Q: How does a small helical binder grip a surface where greasy side chains lie among charged groups and exposed backbone? That is the problem at this site on the Peptidase M15C domain-containing protein from Eubacteriales.

The target sequence: MEKEEFKPLFEVQKIPDNIYEKMIGNSIPDKDFVDKNSLDYLKITYYGFDNKPHIGDMVVSKEVSKEVIEIFKELYENKYPIEKISLIDNYGADDELSMSANNTSSFCYRVVDGSKVLSNHSKGLAIDINPLINPMVKNGDVSPRKGQDYIERNENVKGMITKGDACYNAFTKRGWTWGGEWSNLKDYQHFEK

The starting binder, 63 residues long: DLVARYSPVARRIAARFHHDLARAIERGDAEMAERLTRVYIEKMELVIEFLLKDLEEEIRRRQ

Backbone model:
Amino acid sequence: MEKEEFKPLFEVQKIPDNIYEKMIGNSIPDKDFVDKNSLDYLKITYYGFDNKPHIGDMVVSKEVSKEVIEIFKELYENKYPIEKISLIDNYGADDELSMSANNTSSFCYRVVDGSKVLSNHSKGLAIDINPLINPMVKNGDVSPRKGQDYIERNENVKGMITKGDACYNAFTKRGWTWGGEWSNLKDYQHFEK
Amino acid sequence: DLVARYSPVARRIAARFHHDLARAIERGDAEMAERLTRVYIEKMELVIEFLLKDLEEEIRRRQ
Repeated sequence: MEKEEFKPLFEVQKIPDNIYEKMIGNSIPDKDFVDKNSLDYLKITYYGFDNKPHIGDMVVSKEVSKEVIEIFKELYENKYPIEKISLIDNYGADDELSMSANNTSSFCYRVVDGSKVLSNHSKGLAIDINPLINPMVKNGDVSPRKGQDYIERNENVKGMITKGDACYNAFTKRGWTWGGEWSNLKDYQHFEK
Repeated sequence: DLVARYSPVARRIAARFHHDLARAIERGDAEMAERLTRVYIEKMELVIEFLLKDLEEEIRRRQ
């Protein structure tokens, strides 16, 4: 009666060279913009929308890499559903494509709103969870555009973040801020440190 | 309309590509210029893939 059992994987690594090469021209516009050594590459087990374990990957700031591993361990132990975790580079580093696929991700070099101020995603200090189910709403505009049906918070919708749920608690007890509680916009997917 | 959904994505990808390509050319960085062009083609293939997937879902929903 012995079967090979799935072993959850939670690892922090330096960014592998082959991954780094794929990031150039995508989440890293140019080697000059980003210090490769300021970032870590994570392998993360998550509980999928299909109720099965999956292994995904994420790039975050080295400053938070161990903490992020603990957050995702907690989410997995609570069976908190995440549809997928993969690098935004698999979506051409385009937010609309990645969010429309409900892709959980972190690092992508972006300048905030056309300004010279870098976003927390550009620093690897922000994480978007299930972004289709948890859209950003600003001045009536919904991102991703397919997220129109997910604006209302409902604890019964799979993967929808609500205040006090397992996802909210895993991040906020570790000092992360949830964008769903912001005053001037609601970024329901967004946690930042 | 599916075109309205993906047209902004395609325009954003093209604008970034042209900006980055111009920078690579100004620096004489032929290797980066080639890479940016290859990545651009891959991104446009992704846009088409998303559009076709959504179209297939729309057709299925109408049945």

A: It has to cover the nonpolar parts while giving partners to the polar groups it takes out of water. Every structure and outcome here is a computed prediction, not a measurement.

On binder helix 1, Tyr6 and Val9 rest against target Leu97, Arg5 lies near target Lys146, and Arg12, Arg23 and Arg27 pair with target aspartates. On helix 2, Met32 and Arg35 cover target Ile24, Lys43 reaches target backbone, Leu46 and Phe50 meet target Tyr91, and Asp54 pairs with target Lys146.

Q: Would R12K, R35K and V39Q together be a gain or a loss for binding?

A: A large predicted loss. In the incumbent, meaning the best design so far, Arg12 forms a salt bridge with target Asp94, Arg35 holds target Glu21 by both charge and backbone, and Val39 on helix 2 grazes the target loop around Gly25. The variant has no reliable placement, and this result alone cannot apportion blame.

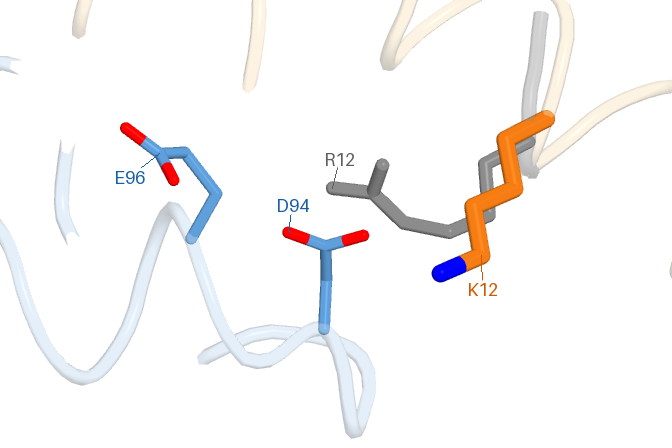
R12K near target Asp94 and Glu96, overlaid on the incumbent's pose, with the old side chain gray, the new one orange and target residues blue. Each close-up shows one of several predicted models, with close polar atoms joined by dashes; the description keeps to bonds found in a majority of the models.

Q: Claim: the L46Q variant binds better than the incumbent. Agree or disagree?

A: Disagree; it is predicted to bind far worse. Leu46 on helix 2 lies against target Tyr91, and with glutamine no convincing complex emerges. A polar amide is probably a poor cover for that aromatic ring.

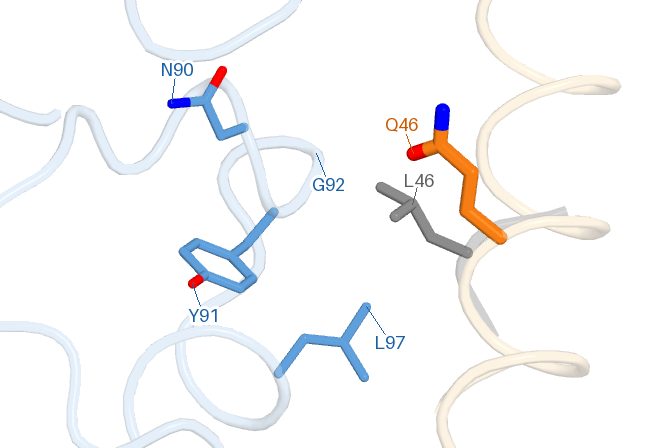
L46Q overlaid on the incumbent's pose, near target Tyr91 and Leu97.

Q: Can you tell me whether P8L improves affinity?

A: No, predicted affinity drops sharply. Pro8 on helix 1 has no consistent contact with the target, yet leucine leaves the docking uncertain. The contacts do not explain this, though proline may influence the helix's shape.

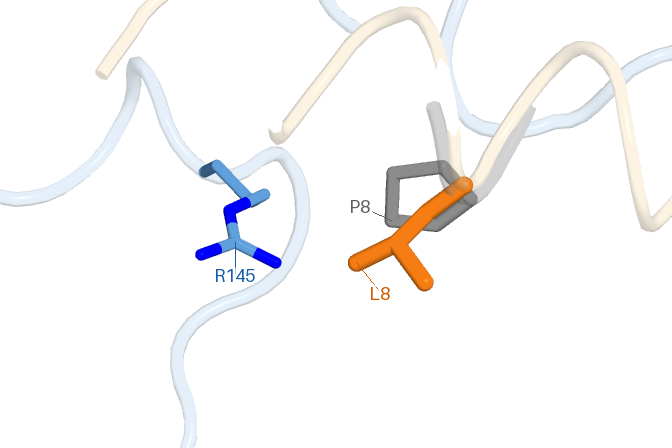
P8L overlaid on the incumbent's pose, with target Arg145.

Q: Relative to the incumbent, would R12K alone be expected to raise or lower binding?

A: Lower it, most likely by a lot. Lysine keeps the charge that Arg12 on helix 1 offers target Asp94, but the binder no longer settles into a dependable position. Arginine's longer reach and broad guanidinium group may matter. This swap alone could account for the earlier triple's loss.

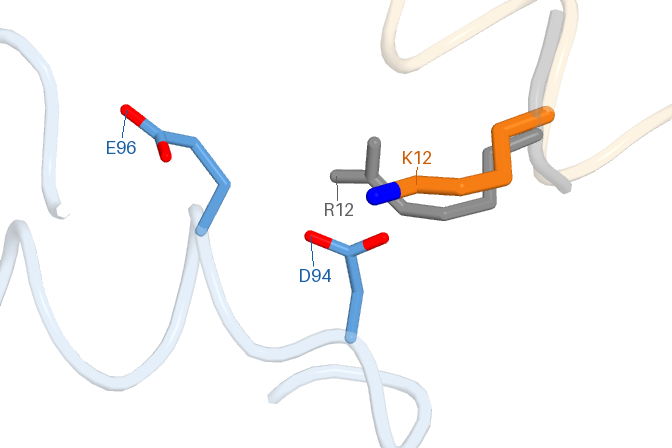
R12K overlaid on the incumbent's pose, near target Asp94 and Glu96.

Q: Does V47K compromise binding?

A: Yes, severely, according to the prediction. Val47 on helix 2 only brushes target Leu97, and the lysine variant has no clear binding mode. So light a contact explains little, but a long, charged chain may be unwelcome beside a nonpolar patch.

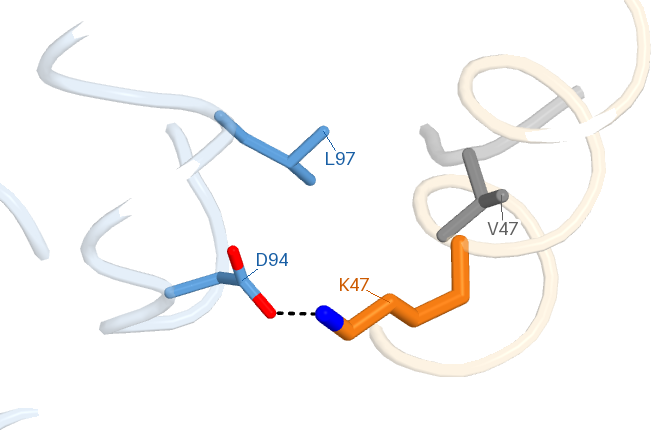
V47K with target Asp94 and Leu97.

Q: Would R12M be a gain or a loss?

A: A large computed loss. Methionine is long but neutral, so it cannot replace the salt bridge to target Asp94, and the complex becomes uncertain. With lysine also failing, binder position 12 seems to need both arginine's charge and its shape.

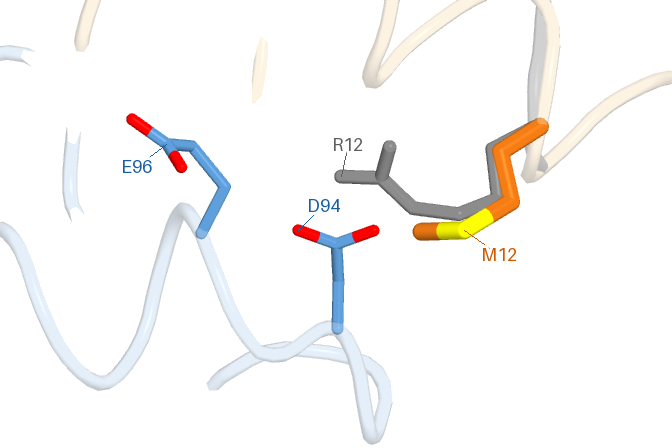
R12M overlaid on the incumbent's pose, near target Asp94 and Glu96.

Q: Claim: D54E makes a better binder. Agree or disagree?

A: Disagree; modelled binding is far worse. Asp54 on helix 2 forms a salt bridge with target Lys146. Glutamate, one carbon longer, keeps that bridge and adds packing against the lysine, so the contacts leave this loss unexplained.

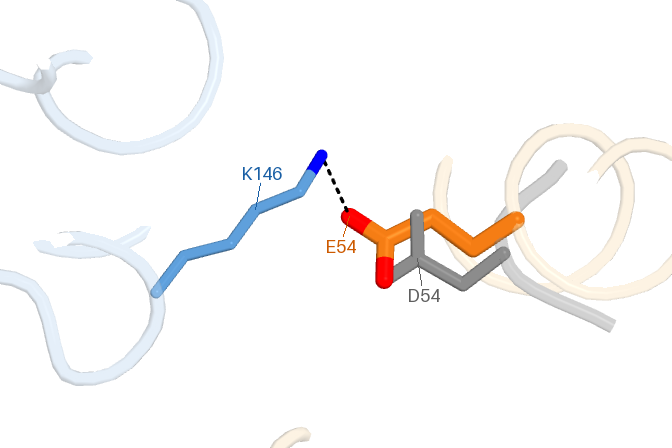
D54E with target Lys146.

Q: Does F50E improve affinity?

A: No, expected affinity falls steeply. Phe50 on helix 2 covers target Tyr91, Leu97 and Ala101, whereas the glutamate variant cannot be placed with confidence. Burying a carboxylate there would presumably strip away its water without supplying an opposite charge.

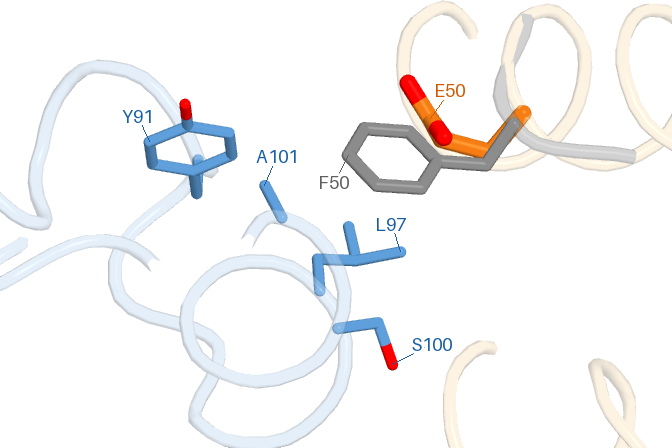
F50E with target Tyr91, Leu97, Ser100 and Ala101.

Q: Would R23D be expected to raise or lower binding?

A: Lower it greatly, the prediction says. Arg23 on helix 1 pairs with target Asp30 and leans on target Phe33. Aspartate gives no trustworthy pose, plausibly because it is too short to cover the ring and brings negative charge toward target Asp30 and Asp32.

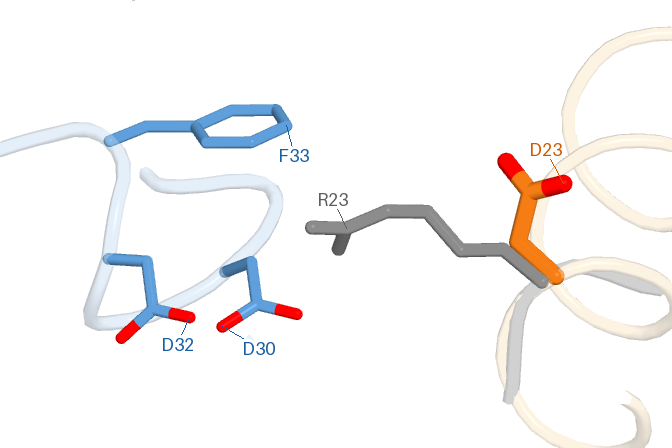
R23D overlaid on the incumbent's pose, near target Asp30, Asp32 and Phe33.

Q: Does K43T compromise binding relative to the incumbent?

A: Yes, predicted binding suffers badly. Lys43 on helix 2 hydrogen-bonds to the backbone of target Gly25 and Gly92, linking separate loops. Threonine probably cannot reach that far, and the variant finds no definite seat.

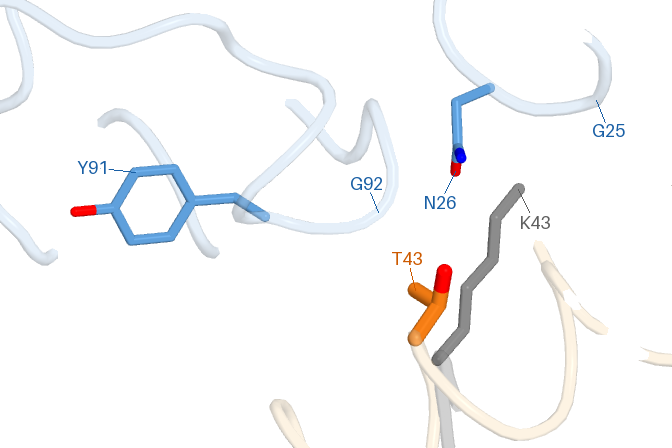
K43T overlaid on the incumbent's pose, near target Gly25, Asn26 and Gly92.

Q: Would L46T be a gain or a loss?

A: A large modelled loss, with the binder's placement in doubt. Like glutamine, threonine puts a polar group where binder Leu46 meets target Tyr91, and it is shorter too. Both results suggest a need for nonpolar bulk.

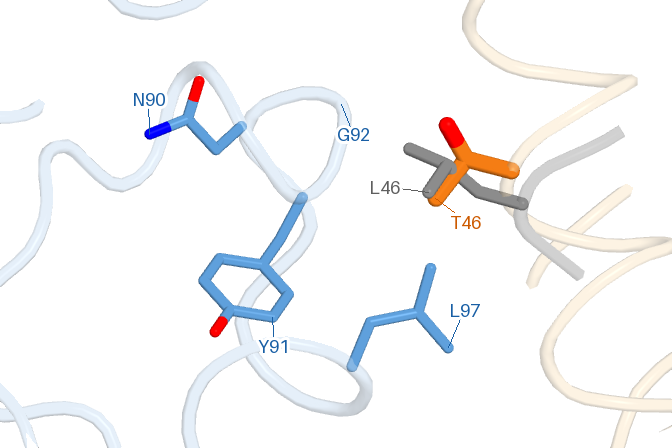
L46T with target Tyr91 and Leu97.

Q: Claim: the R5F variant binds better than the incumbent. Agree or disagree?

A: Agree, it is predicted to bind better, and it becomes the incumbent. Arg5 on helix 1 holds a positive charge close to target Lys146. Phenylalanine keeps the packing there and extends it to target Glu96, Leu97 and Ser100, so relief of repulsion and added burial may both help.

Elsewhere, binder Arg16 gains a hydrogen bond to the backbone of target Ala93. Binder Lys43 loses its bond to target Gly92, and binder Asp54 its bridge to target Lys146.

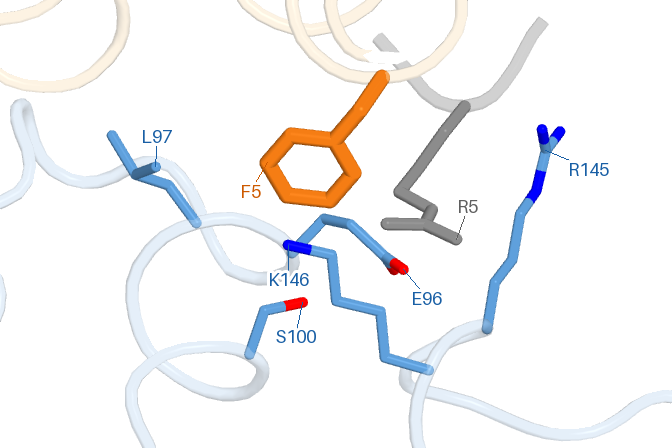
R5F with target Glu96, Leu97, Ser100, Arg145 and Lys146.

Q: Do V39I, K43R and F50T together improve affinity?

A: No, computed affinity drops a long way. On helix 2, Val39 touches target Gly25, Lys43 hydrogen-bonds to target Gly25 and Asn26, and Phe50 covers target Tyr91 and Leu97. No credible arrangement survives the swaps. Losing the aromatic ring is a reasonable suspect, but none of the three is tested alone.

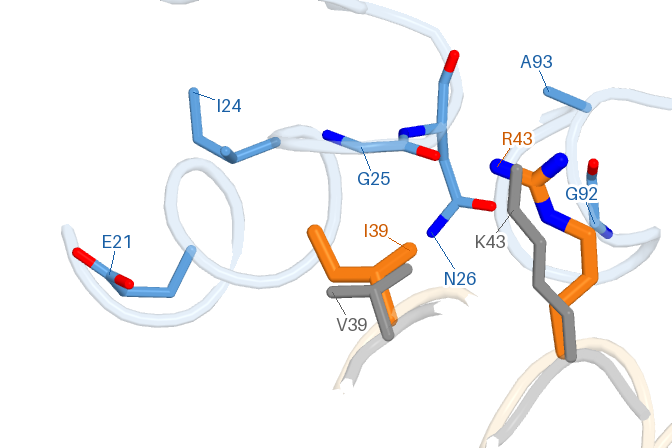
K43R and V39I overlaid on the incumbent's pose, near target Ile24, Gly25, Asn26 and Gly92.

Q: Would D20Q be expected to raise or lower binding?

A: Neither; predicted binding is about unchanged, and the swap is not kept. Asp20 on helix 1 hardly reaches target Pro29, while glutamine rests on it and hydrogen-bonds to its backbone. That bond may simply replace one to water.

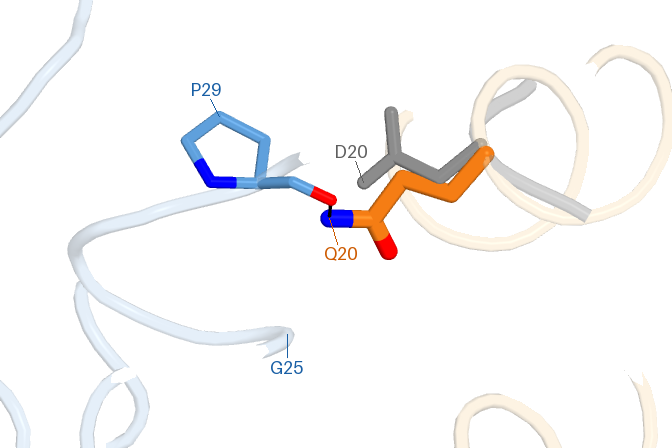
D20Q with target Gly25 and Pro29.

Q: Does V39Q alone compromise binding?

A: No, it is a predicted improvement, and it joins R5F in the incumbent. Glutamine retains valine's contact with target Gly25 and adds a hydrogen bond to the backbone of target Ile24. A longer polar side chain seems to suit this loop's available backbone. Among other shifts, binder Leu46 gains contact with target Leu97, and binder Phe5 trades target Leu97 and Ser100 for Arg145.

This swap also appears in the first variant, so a losing combination can contain a swap that helps in another setting.

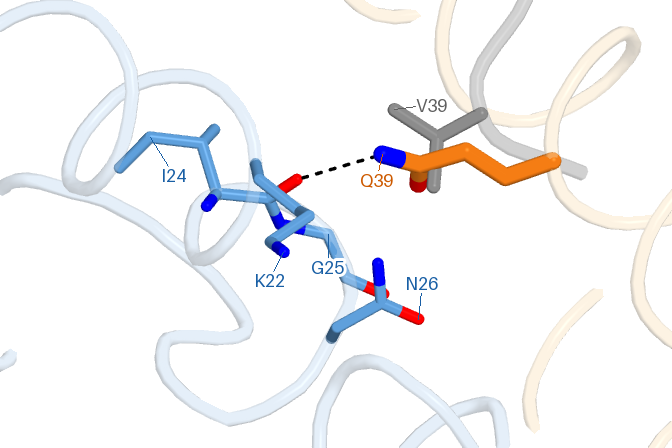
V39Q with target Lys22, Ile24, Gly25 and Asn26.

Q: Would F5N, D20S and R35K together be a gain or a loss?

A: A predicted gain, and all three carry forward. On helix 1, Phe5 touches target Arg145 and Lys146, while Asn5 keeps only Arg145. Ser20 skims target Pro29, where Asp20 in the incumbent has no lasting contact. On helix 2, Lys35 preserves arginine's salt bridge and backbone bond to target Glu21, and its packing on target Ile24. Binder Asp54 also gains a bridge to target Arg145.

No single swap can take the credit. Still, binder position 5 evidently needs no ring, which suggests that removing the positive charge is what matters there.

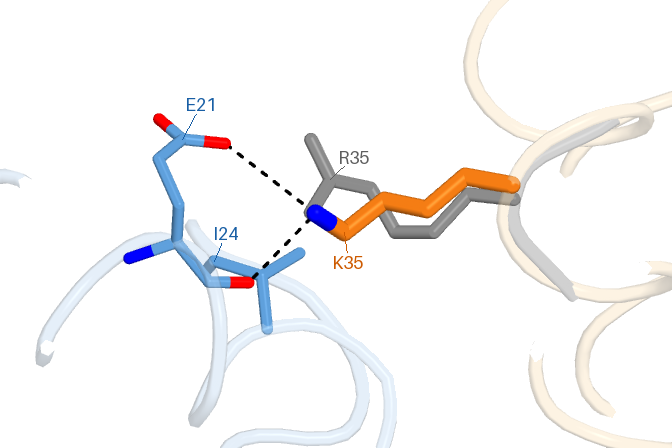
R35K with target Glu21 and Ile24.

Q: Claim: F50I makes a better binder. Agree or disagree?

A: Disagree; it is modelled to bind worse. Binder Phe50 spans target Tyr91, Leu97 and Ala101, but isoleucine only just reaches Leu97. Binder Asp54 also loses its bridge to target Arg145, and binder Arg16 its contact with target Arg110. Being nonpolar is apparently not enough without the ring's breadth.

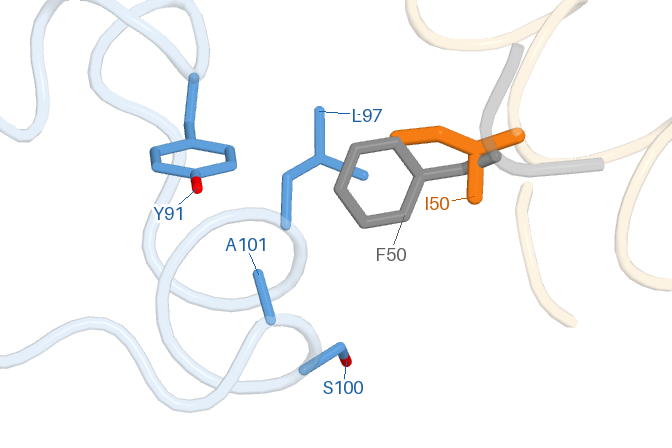
F50I with target Tyr91, Leu97, Ser100 and Ala101.

Q: Can you tell me whether R23M improves affinity?

A: No, predicted affinity is about steady, so the incumbent stays. Methionine gives up the salt bridge from helix 1 but lies against target Asp30 and Phe33. The bridge therefore looks dispensable, and aspartate's failure here more likely reflects repulsion or lost packing.

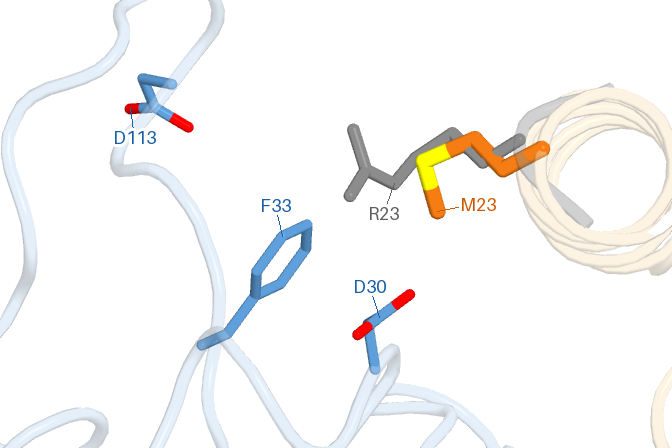
R23M with target Asp30, Phe33 and Asp113.

Q: Which design comes out best overall?

A: The one carrying R5N, D20S, R35K and V39Q. It is predicted to bind far better than the start, with a confidently modelled interface.

Its sequence: DLVANYSPVARRIAARFHHSLARAIERGDAEMAEKLTRQYIEKMELVIEFLLKDLEEEIRRRQ

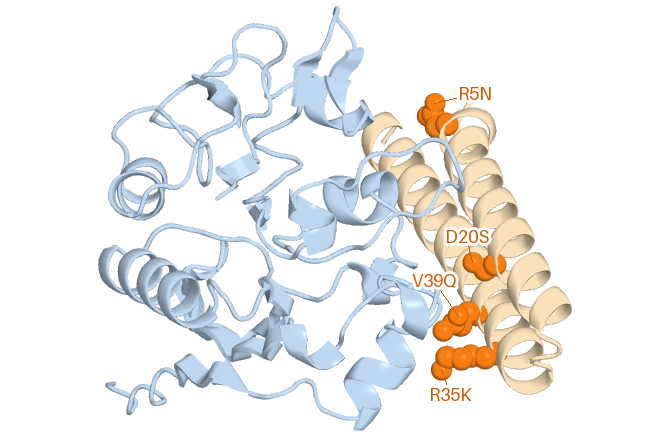
The whole final complex, with the target pale blue, the binder pale orange and side chains that differ from the start as orange spheres.

Q: What does this target want from a binder?

A: The predictions favor nonpolar cover over target Tyr91, Leu97 and Ala101, with leucine at binder position 46 and a broad aromatic ring at 50. Around it they favor long polar side chains: binder Arg12 for target Asp94, and binder Gln39 and Lys43 for the target loop from Ile24 to Asn26. At binder position 35, either lysine or arginine pairs with target Glu21. Position 23 accepts arginine or methionine against target Phe33, and position 5 does better uncharged beside target Arg145 and Lys146.

They disfavor polar or charged replacements at binder positions 46, 47 and 50, an acid at 23, and a short side chain at 43. They also favor keeping binder Pro8 and Asp54, where the swaps tried cost far more than the contacts would suggest.